Biochemist: The target is a cytochrome from Enterobacter kobei: MNFEEMISALTPHREEVSIKGFKFYARPMTVQEFGEFFYAGKSEKDRNDLMILNCIQNEAGEKVFTDIEQISKLYTTVRSQLAHAVTKASILSDESPDETEKN

The starting binder is a nanobody, numbered sequentially along its chain: QVQLVESGGGLVQAGGSLRLSCAASGSISSINITGWYRQAPGKQRELVATIFLGRFTFYADSVKGRFTISRDNAKNTVYLQMNSLKPEDTAVYYCRHFEYLRGTWPDYWGQGTQVTVSS

Co-folded model of the target and the binder:
């Protein structure tokens, strides 16, 4: 098994989300993506849009969105659900916080 | 909403030290990232350091070994200890705070504090 095969085999679970009968799958961000989306000081693009663009897939693992303009057309409730799925897959996926996540 | 107040900037000789503070107030999510960016005149704003969940740190290569970011949870304050300062560190330093809220990651910026390092 080479490095690429090993990395592919270590891919964590994708977060499934259904919105009005449409199924989406959020893969976690890579370390590089997290740095680019959250830490780049010169980026003009919204990090939530970047998370959705890069990490929301169909069942086959293909990106659902191909440019930011497509994401700008989503209703805000849909956009929030998709961004949440990426966050859940990337940061929250191992264990839920305690029962007070809503605090 | 979150409000950020930076302090600790000023004028210092090359080789000297300063400690910046970013005090956060208001309703603060426990899932957050706080950090420091800087912008020199005529340059793009650049990341200096971040601290995630009060413990996981990241530093720009240009400041590694000289700067240390830390958090005081009791005061909701993040510090940037800047040692071995160089004229190239002269910039306005901005605190930036991201937190997870209702499915997305809003962020907030402080007003900035000037750091000037004379040769």
């Amino acid at each position: 098994m080479n490095f690429e095969e090993m990395i592919s085999a270590l891919t964590p679970h994708r977060e499934e989300v259904s919105i009005k009968g449409f199924k989406f799958y959020a893969r976690p961000m890579t370390v590089q993506e997290f740095g680019e989306f959250f830490y780049a000081g010169k980026s003009e693009k919204d990090r939530n849009d970047l998370m959705i663009l890069n990490c929301i897939q169909n069942e086959a693992g293909e990106k659902v969105f191909t440019d930011i303009e497509q994401i700008s057309k989503l209703y805000t409730t849909v956009r929030s659900q998709l961004a949440h799925a990426v966050t859940k897959a990337s940061i929250l996926s191992d264990e839920s916080p305690d029962e007070t996540e809503k605090n | 909403q979150v409000q950020l107040v930076e302090s600790g900037g000023g004028l210092v000789q090359a080789g000297g030290s300063l400690r910046l503070s970013c005090a956060a107030s208001g309703s603060i999510s426990s899932i957050n990232i706080t950090g420091w960016y800087r912008q020199a005149p005529g340059k793009q704003r650049e990341l200096v350091a971040t601290i995630f969940l009060g413990r996981f740190t990241f530093y720009a290569d240009s400041v590694k070994g000289r700067f240390t970011i830390s958090r005081d949870n009791a005061k909701n304050t993040v510090y940037l200890q800047m040692n071995s300062l160089k004229p190239e560190d002269t910039a306005v330093y901005y605190c930036r705070h991201f937190e997870y809220l209702r499915g997305t990651w809003p962020d907030y910026w402080g007003q900035g504090t000037q750091v000037t390092v004379s040769s």

Which site are we looking at?

Structural biologist: A mostly helical surface of the target, including Phe34, Phe38, Tyr39, Arg47, Asn48, Met51, Ser80, His84, Thr87 and Ile91, with loop residues such as Ala40, Gly41 and Leu92. Every structure and effect on binding here is computed rather than measured. Each variant is compared with the template, the best design so far. The starting nanobody cannot be placed reliably on the target, so its contacts are unknown.

Biochemist: What does D107R, in the binder's CDR3, do?

Structural biologist: Predicted binding is weaker. The swap turns a negative charge positive, but the variant's placement is also uncertain, so I cannot name a partner that might repel it.

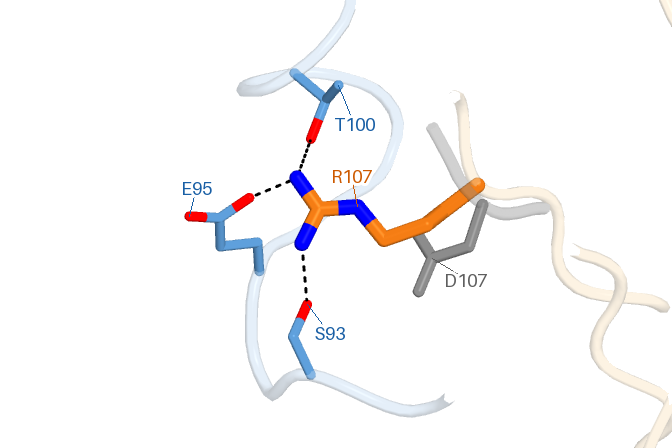
D107R near target Ser93, Glu95 and Thr100, with the old binder overlaid on the new pose; close-ups show the old side chain gray, the new one orange and target residues blue. Here and below, any dashes link polar atoms that lie close in one sampled model; some don't hold up in repeat predictions, and the text doesn't count them.

Biochemist: And Y100W, in the same loop?

Structural biologist: It underperforms in silico. Tryptophan brings a larger ring system and lacks tyrosine's hydroxyl, though neither model is firm enough to show which matters.

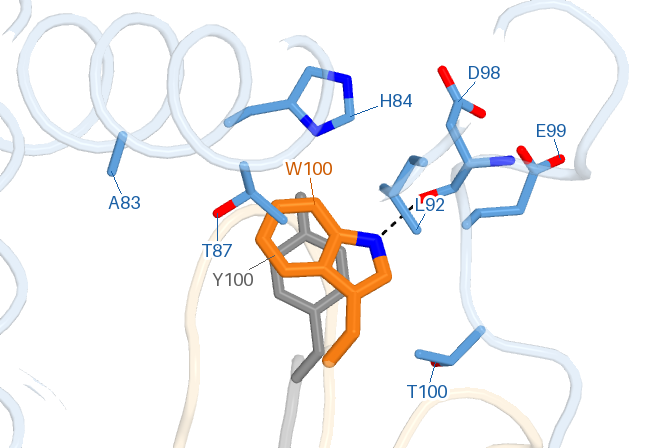
Y100W with target residues including His84, Thr87 and Leu92.

Biochemist: What about D107N?

Structural biologist: That is predicted to be harmful, and the docking stays unresolved. Asparagine keeps roughly aspartate's shape without its charge, which suggests the charge is useful.

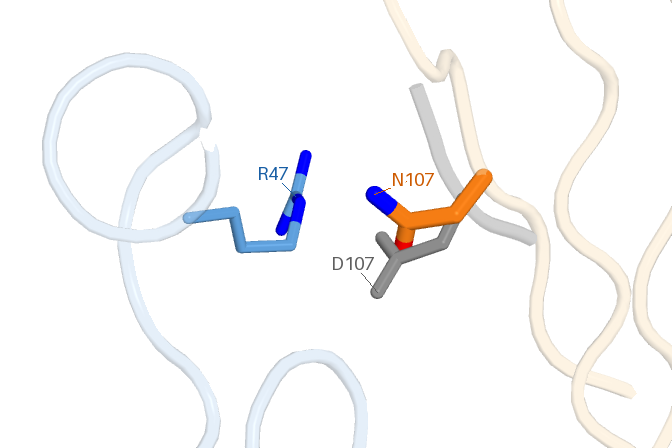
D107N with target Arg47, the old binder overlaid on the new pose.

Biochemist: R102K trades one basic CDR3 residue for another. What happens?

Structural biologist: It is predicted to be harmless but brings no clear gain, so the template keeps arginine. Neither residue has contacts I can trust.

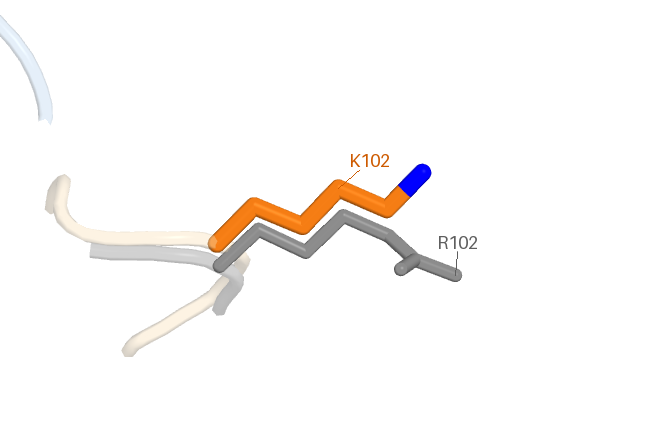
R102K, with no target residue close enough to draw.

Biochemist: How does D107S fare?

Structural biologist: Predicted binding weakens, with no dependable pose to inspect. Arginine, asparagine and serine all remove the carboxylate, so losing the negative charge is a plausible common cause.

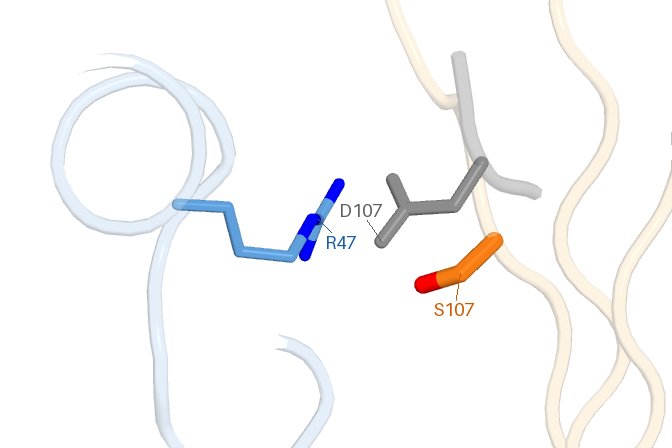
D107S with target Arg47.

Biochemist: Over in CDR2, what comes of F52Y?

Structural biologist: The swap is predicted to destabilize the complex. An added hydroxyl can be costly to bury without a partner, but the models are too uncertain to show that here.

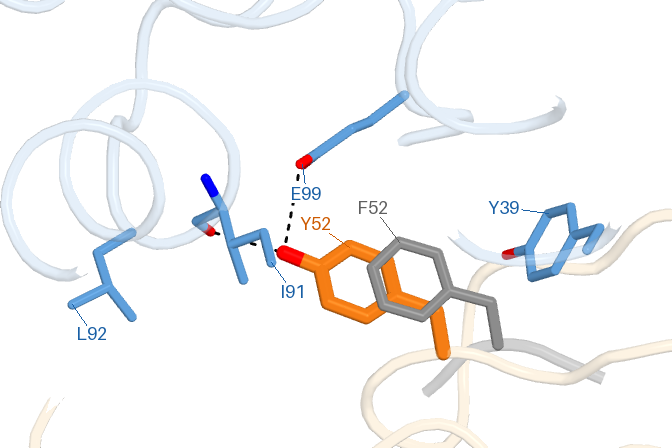
F52Y with target Tyr39, Ile91, Leu92 and Glu99.

Biochemist: And L53G, next door?

Structural biologist: This variant underperforms in silico. Glycine removes a hydrophobic side chain and loosens the backbone. Either could matter, and there are no reliable contacts to decide between them.

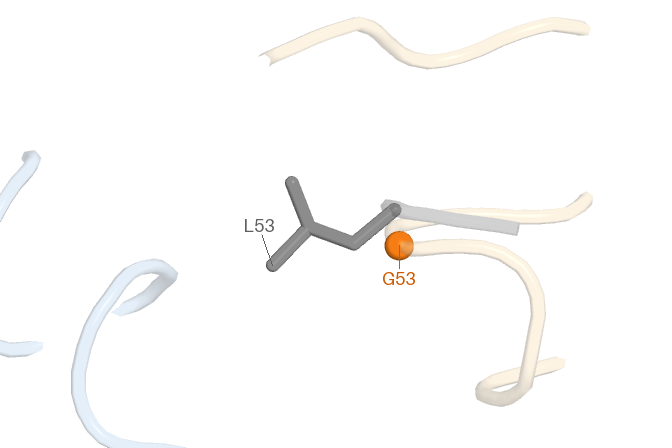
L53G, with the old binder overlaid on the new pose and no target residue within drawing range.

Biochemist: Back in CDR3, what does W105N do?

Structural biologist: It is predicted to be harmful. A small amide offers far less nonpolar surface than an indole, although where either would sit is unclear in these models.

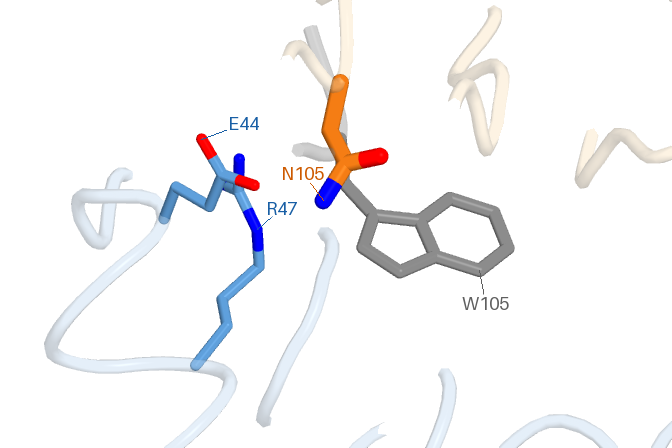
W105N with target Glu44 and Arg47, the old binder overlaid on the new pose.

Biochemist: What about removing a side chain with Y100G?

Structural biologist: Weaker predicted binding is the result, and the pose remains unsettled. On this template, both enlarging and deleting the side chain do worse than tyrosine, for reasons I cannot trace to contacts.

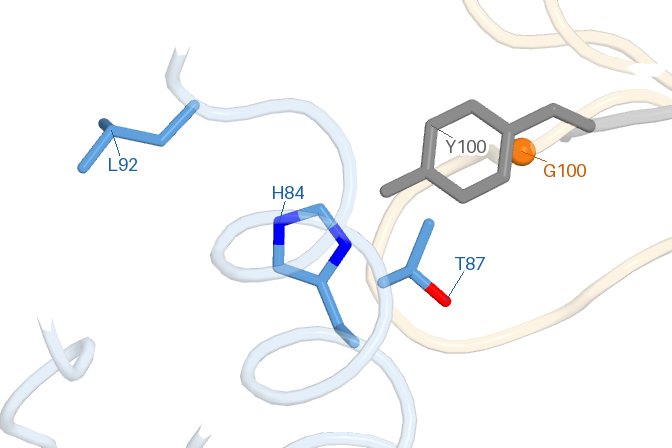
Y100G with target His84, Thr87 and Leu92.

Biochemist: How about F98H, also in CDR3?

Structural biologist: Histidine underperforms phenylalanine in silico. It keeps a flat ring while adding polarity, and the nanobody still finds no convincing placement.

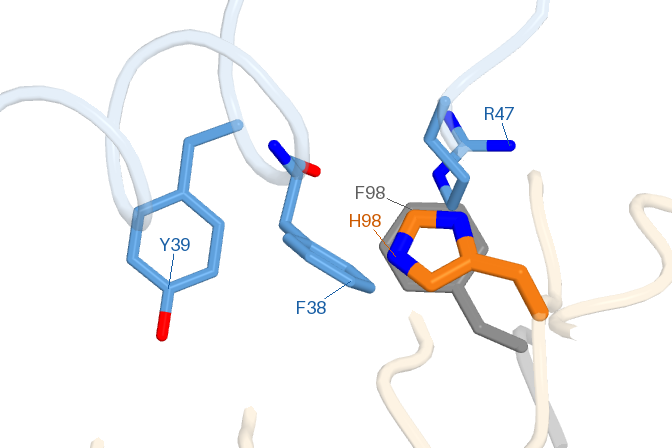
F98H with target Phe38, Tyr39 and Arg47.

Biochemist: F52D puts an acid into CDR2. With what result?

Structural biologist: It is predicted to destabilize the complex. Tyrosine and aspartate are both more polar than phenylalanine, so position 52 may prefer a purely nonpolar side chain, though no firm pose supports that here.

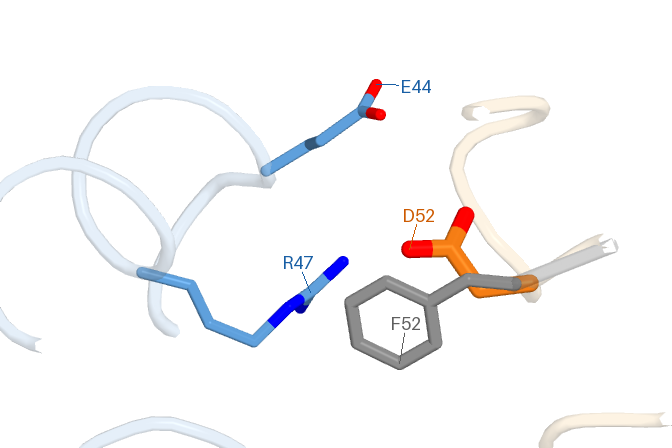
F52D with target Glu44 and Arg47, the old binder overlaid on the new pose.

Biochemist: And R96K, at the base of CDR3?

Structural biologist: Arg96 has no established contacts in the template, and the swap leaves predicted binding about the same. Lys96 is modelled near the target's Arg47, positive beside positive. Since the binder's charge is conserved, the swap probably changes the electrostatics little. Arginine stays.

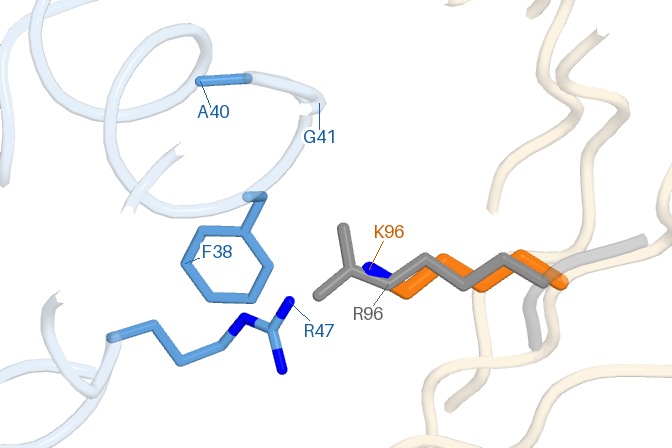
R96K with target Phe38, Ala40, Gly41 and Arg47.

Biochemist: What does W105P give?

Structural biologist: The prediction is that it is harmful, with the binder's position still in doubt. Proline constrains the backbone and, like asparagine, gives up the indole. That shared loss may explain both results.

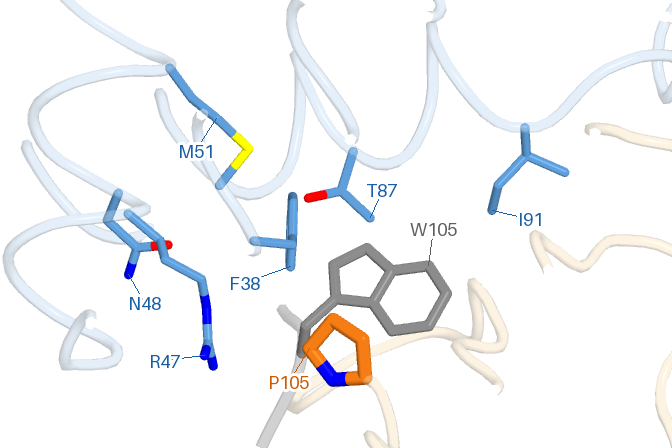
W105P with target Phe38, Arg47, Asn48, Met51, Thr87 and Ile91.

Biochemist: How does F98T fare?

Structural biologist: Phe98 has no known partners, and with threonine in its place predicted binding is far stronger. The nanobody now has a credible pose, in which Thr98 rests against the target's Arg47 and hydrogen-bonds to it. My inference is that a compact side chain with a hydroxyl fits where the rings of phenylalanine and histidine do not. This variant becomes the template.

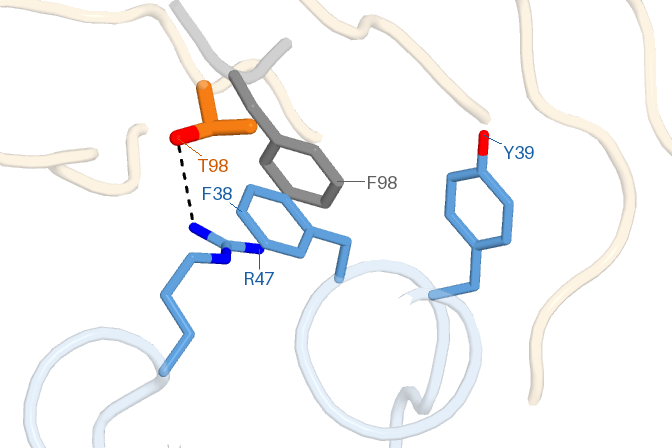
F98T with target Phe38, Tyr39 and Arg47.

Biochemist: On that template, what does Tyr100 touch, and what does Y100T do?

Structural biologist: Tyr100 hydrogen-bonds to the target's His84 and lies against His84, Thr87 and Leu92. The swap is predicted to stabilize the complex, and it is carried forward. Thr100 only grazes Thr87, so its own contacts do not explain the gain. Elsewhere, though, the binder's Phe52 now meets target Phe34, and Thr98 meets target Phe38.

Biochemist: How does that square with tryptophan and glycine at this position?

Structural biologist: Perhaps a small, branched residue lets the binder settle closer, whereas tryptophan is too bulky and glycine too flexible. Those two were made with Phe98 still present, however, so the comparison is imperfect.

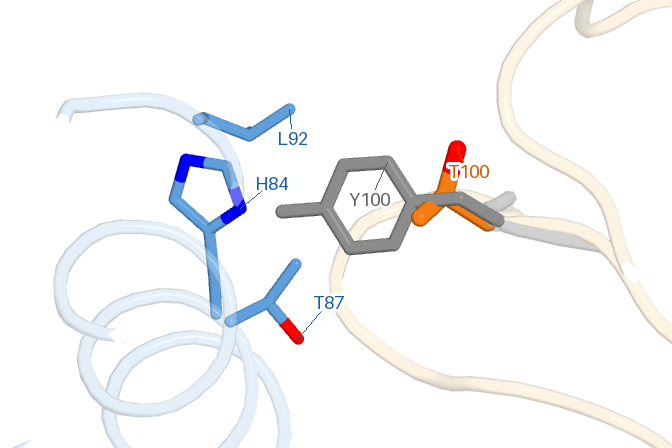
Y100T with target His84, Thr87 and Leu92.

Biochemist: What about T104L, further along CDR3?

Structural biologist: Thr104 sits against the target's Asn48 and Ser80. The leucine variant outperforms the template in silico and replaces it. Leu104 has the same partners, so the contacts alone give no explanation. A longer nonpolar side chain may fill the space better, and it spares the cost of pulling a hydroxyl away from water.

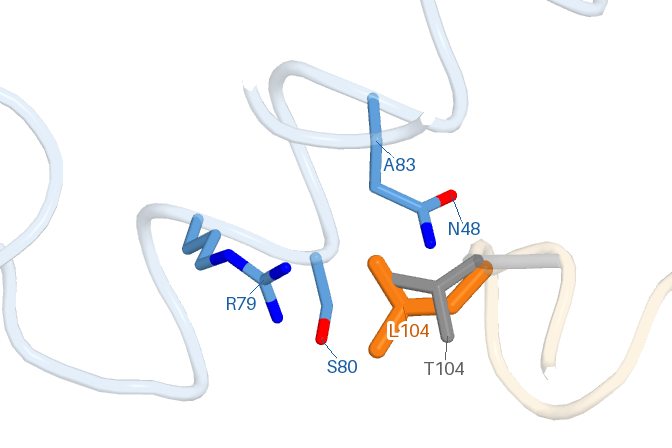
T104L with target Asn48, Arg79, Ser80 and Ala83.

Biochemist: And G103T, right beside it?

Structural biologist: The backbone of Gly103 hydrogen-bonds to the backbone of the target's His84. With threonine, predicted binding is far weaker, and the model no longer places the nanobody reliably. Such a close approach may leave no room for a side chain, or may need backbone angles that glycine adopts most easily.

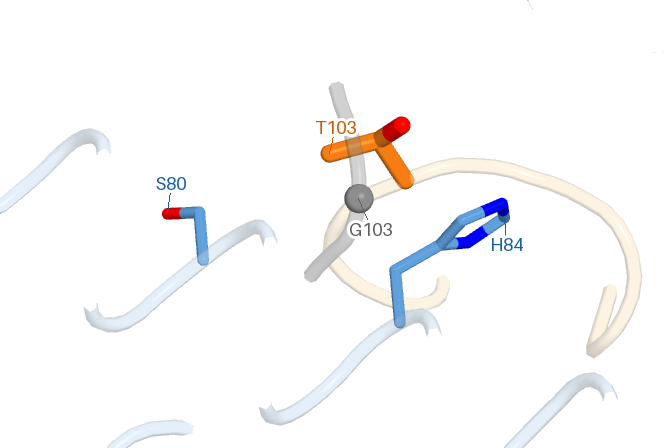
G103T with target Ser80 and His84.

Biochemist: What does G103N do?

Structural biologist: It replaces the same glycine, with its backbone bond to His84, and is predicted to be very harmful. The well-defined pose is lost again. Asparagine tolerates glycine-like backbone angles better than threonine does, so the shared result leans toward a lack of room, without proving it. The template keeps Gly103.

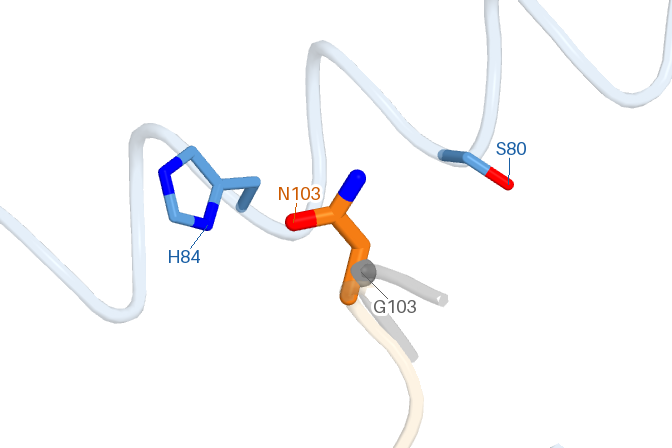
G103N with target Ser80 and His84.

Biochemist: Which design is best overall?

Structural biologist: F98T/Y100T/T104L, with far stronger predicted binding than the start and a confidently modelled interface. Its sequence is: QVQLVESGGGLVQAGGSLRLSCAASGSISSINITGWYRQAPGKQRELVATIFLGRFTFYADSVKGRFTISRDNAKNTVYLQMNSLKPEDTAVYYCRHTETLRGLWPDYWGQGTQVTVSS

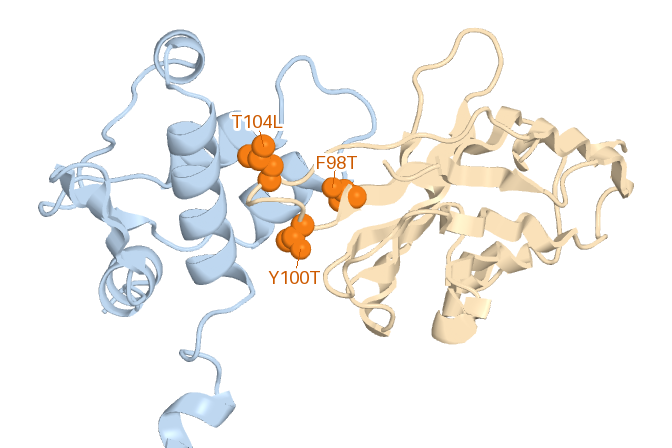
The whole final complex, with the target pale blue, the binder pale orange and the side chains changed by F98T/Y100T/T104L as orange spheres.

Biochemist: So what does this target want from a binder?

Structural biologist: The predictions favor a CDR3 built around the target's Arg47. The binder's Asp107 forms a salt bridge with it, which would explain why every replacement of that acid does worse. Thr98 supplies a compact hydrogen-bonding partner. Trp105 lies against target Phe38, Arg47, Met51, Thr87 and Ile91, hydrogen-bonds to Thr87, and uses its backbone to bond with Arg47 and Asn48, so a large aromatic suits that position. The models also prefer glycine at 103 against His84, leucine at 104 and threonine at 100.

Biochemist: And around those residues?

Structural biologist: They favor nonpolar cover for the target's hydrophobic surface. The binder's Phe52 contacts Phe34 and Ile91, its Ile33 contacts Phe34, Phe38 and Tyr39, and its Ile31 reaches Leu92. Binder Thr50 and Tyr37 both meet target Tyr39, with Tyr37 hydrogen-bonding to its backbone. Of these positions only 52 is probed by swaps. Binder Arg96 bonds to the backbone of Ala40 despite sitting near the like-charged Arg47, and lysine offers no clear advantage there.

Biochemist: What should a designer avoid?

Structural biologist: The predictions argue most strongly against adding a side chain at 103 or keeping a ring at 98. They also disfavor losing the acid at 107 or the indole at 105, making 52 polar, and putting glycine at 53, though those results come from a template whose pose is uncertain.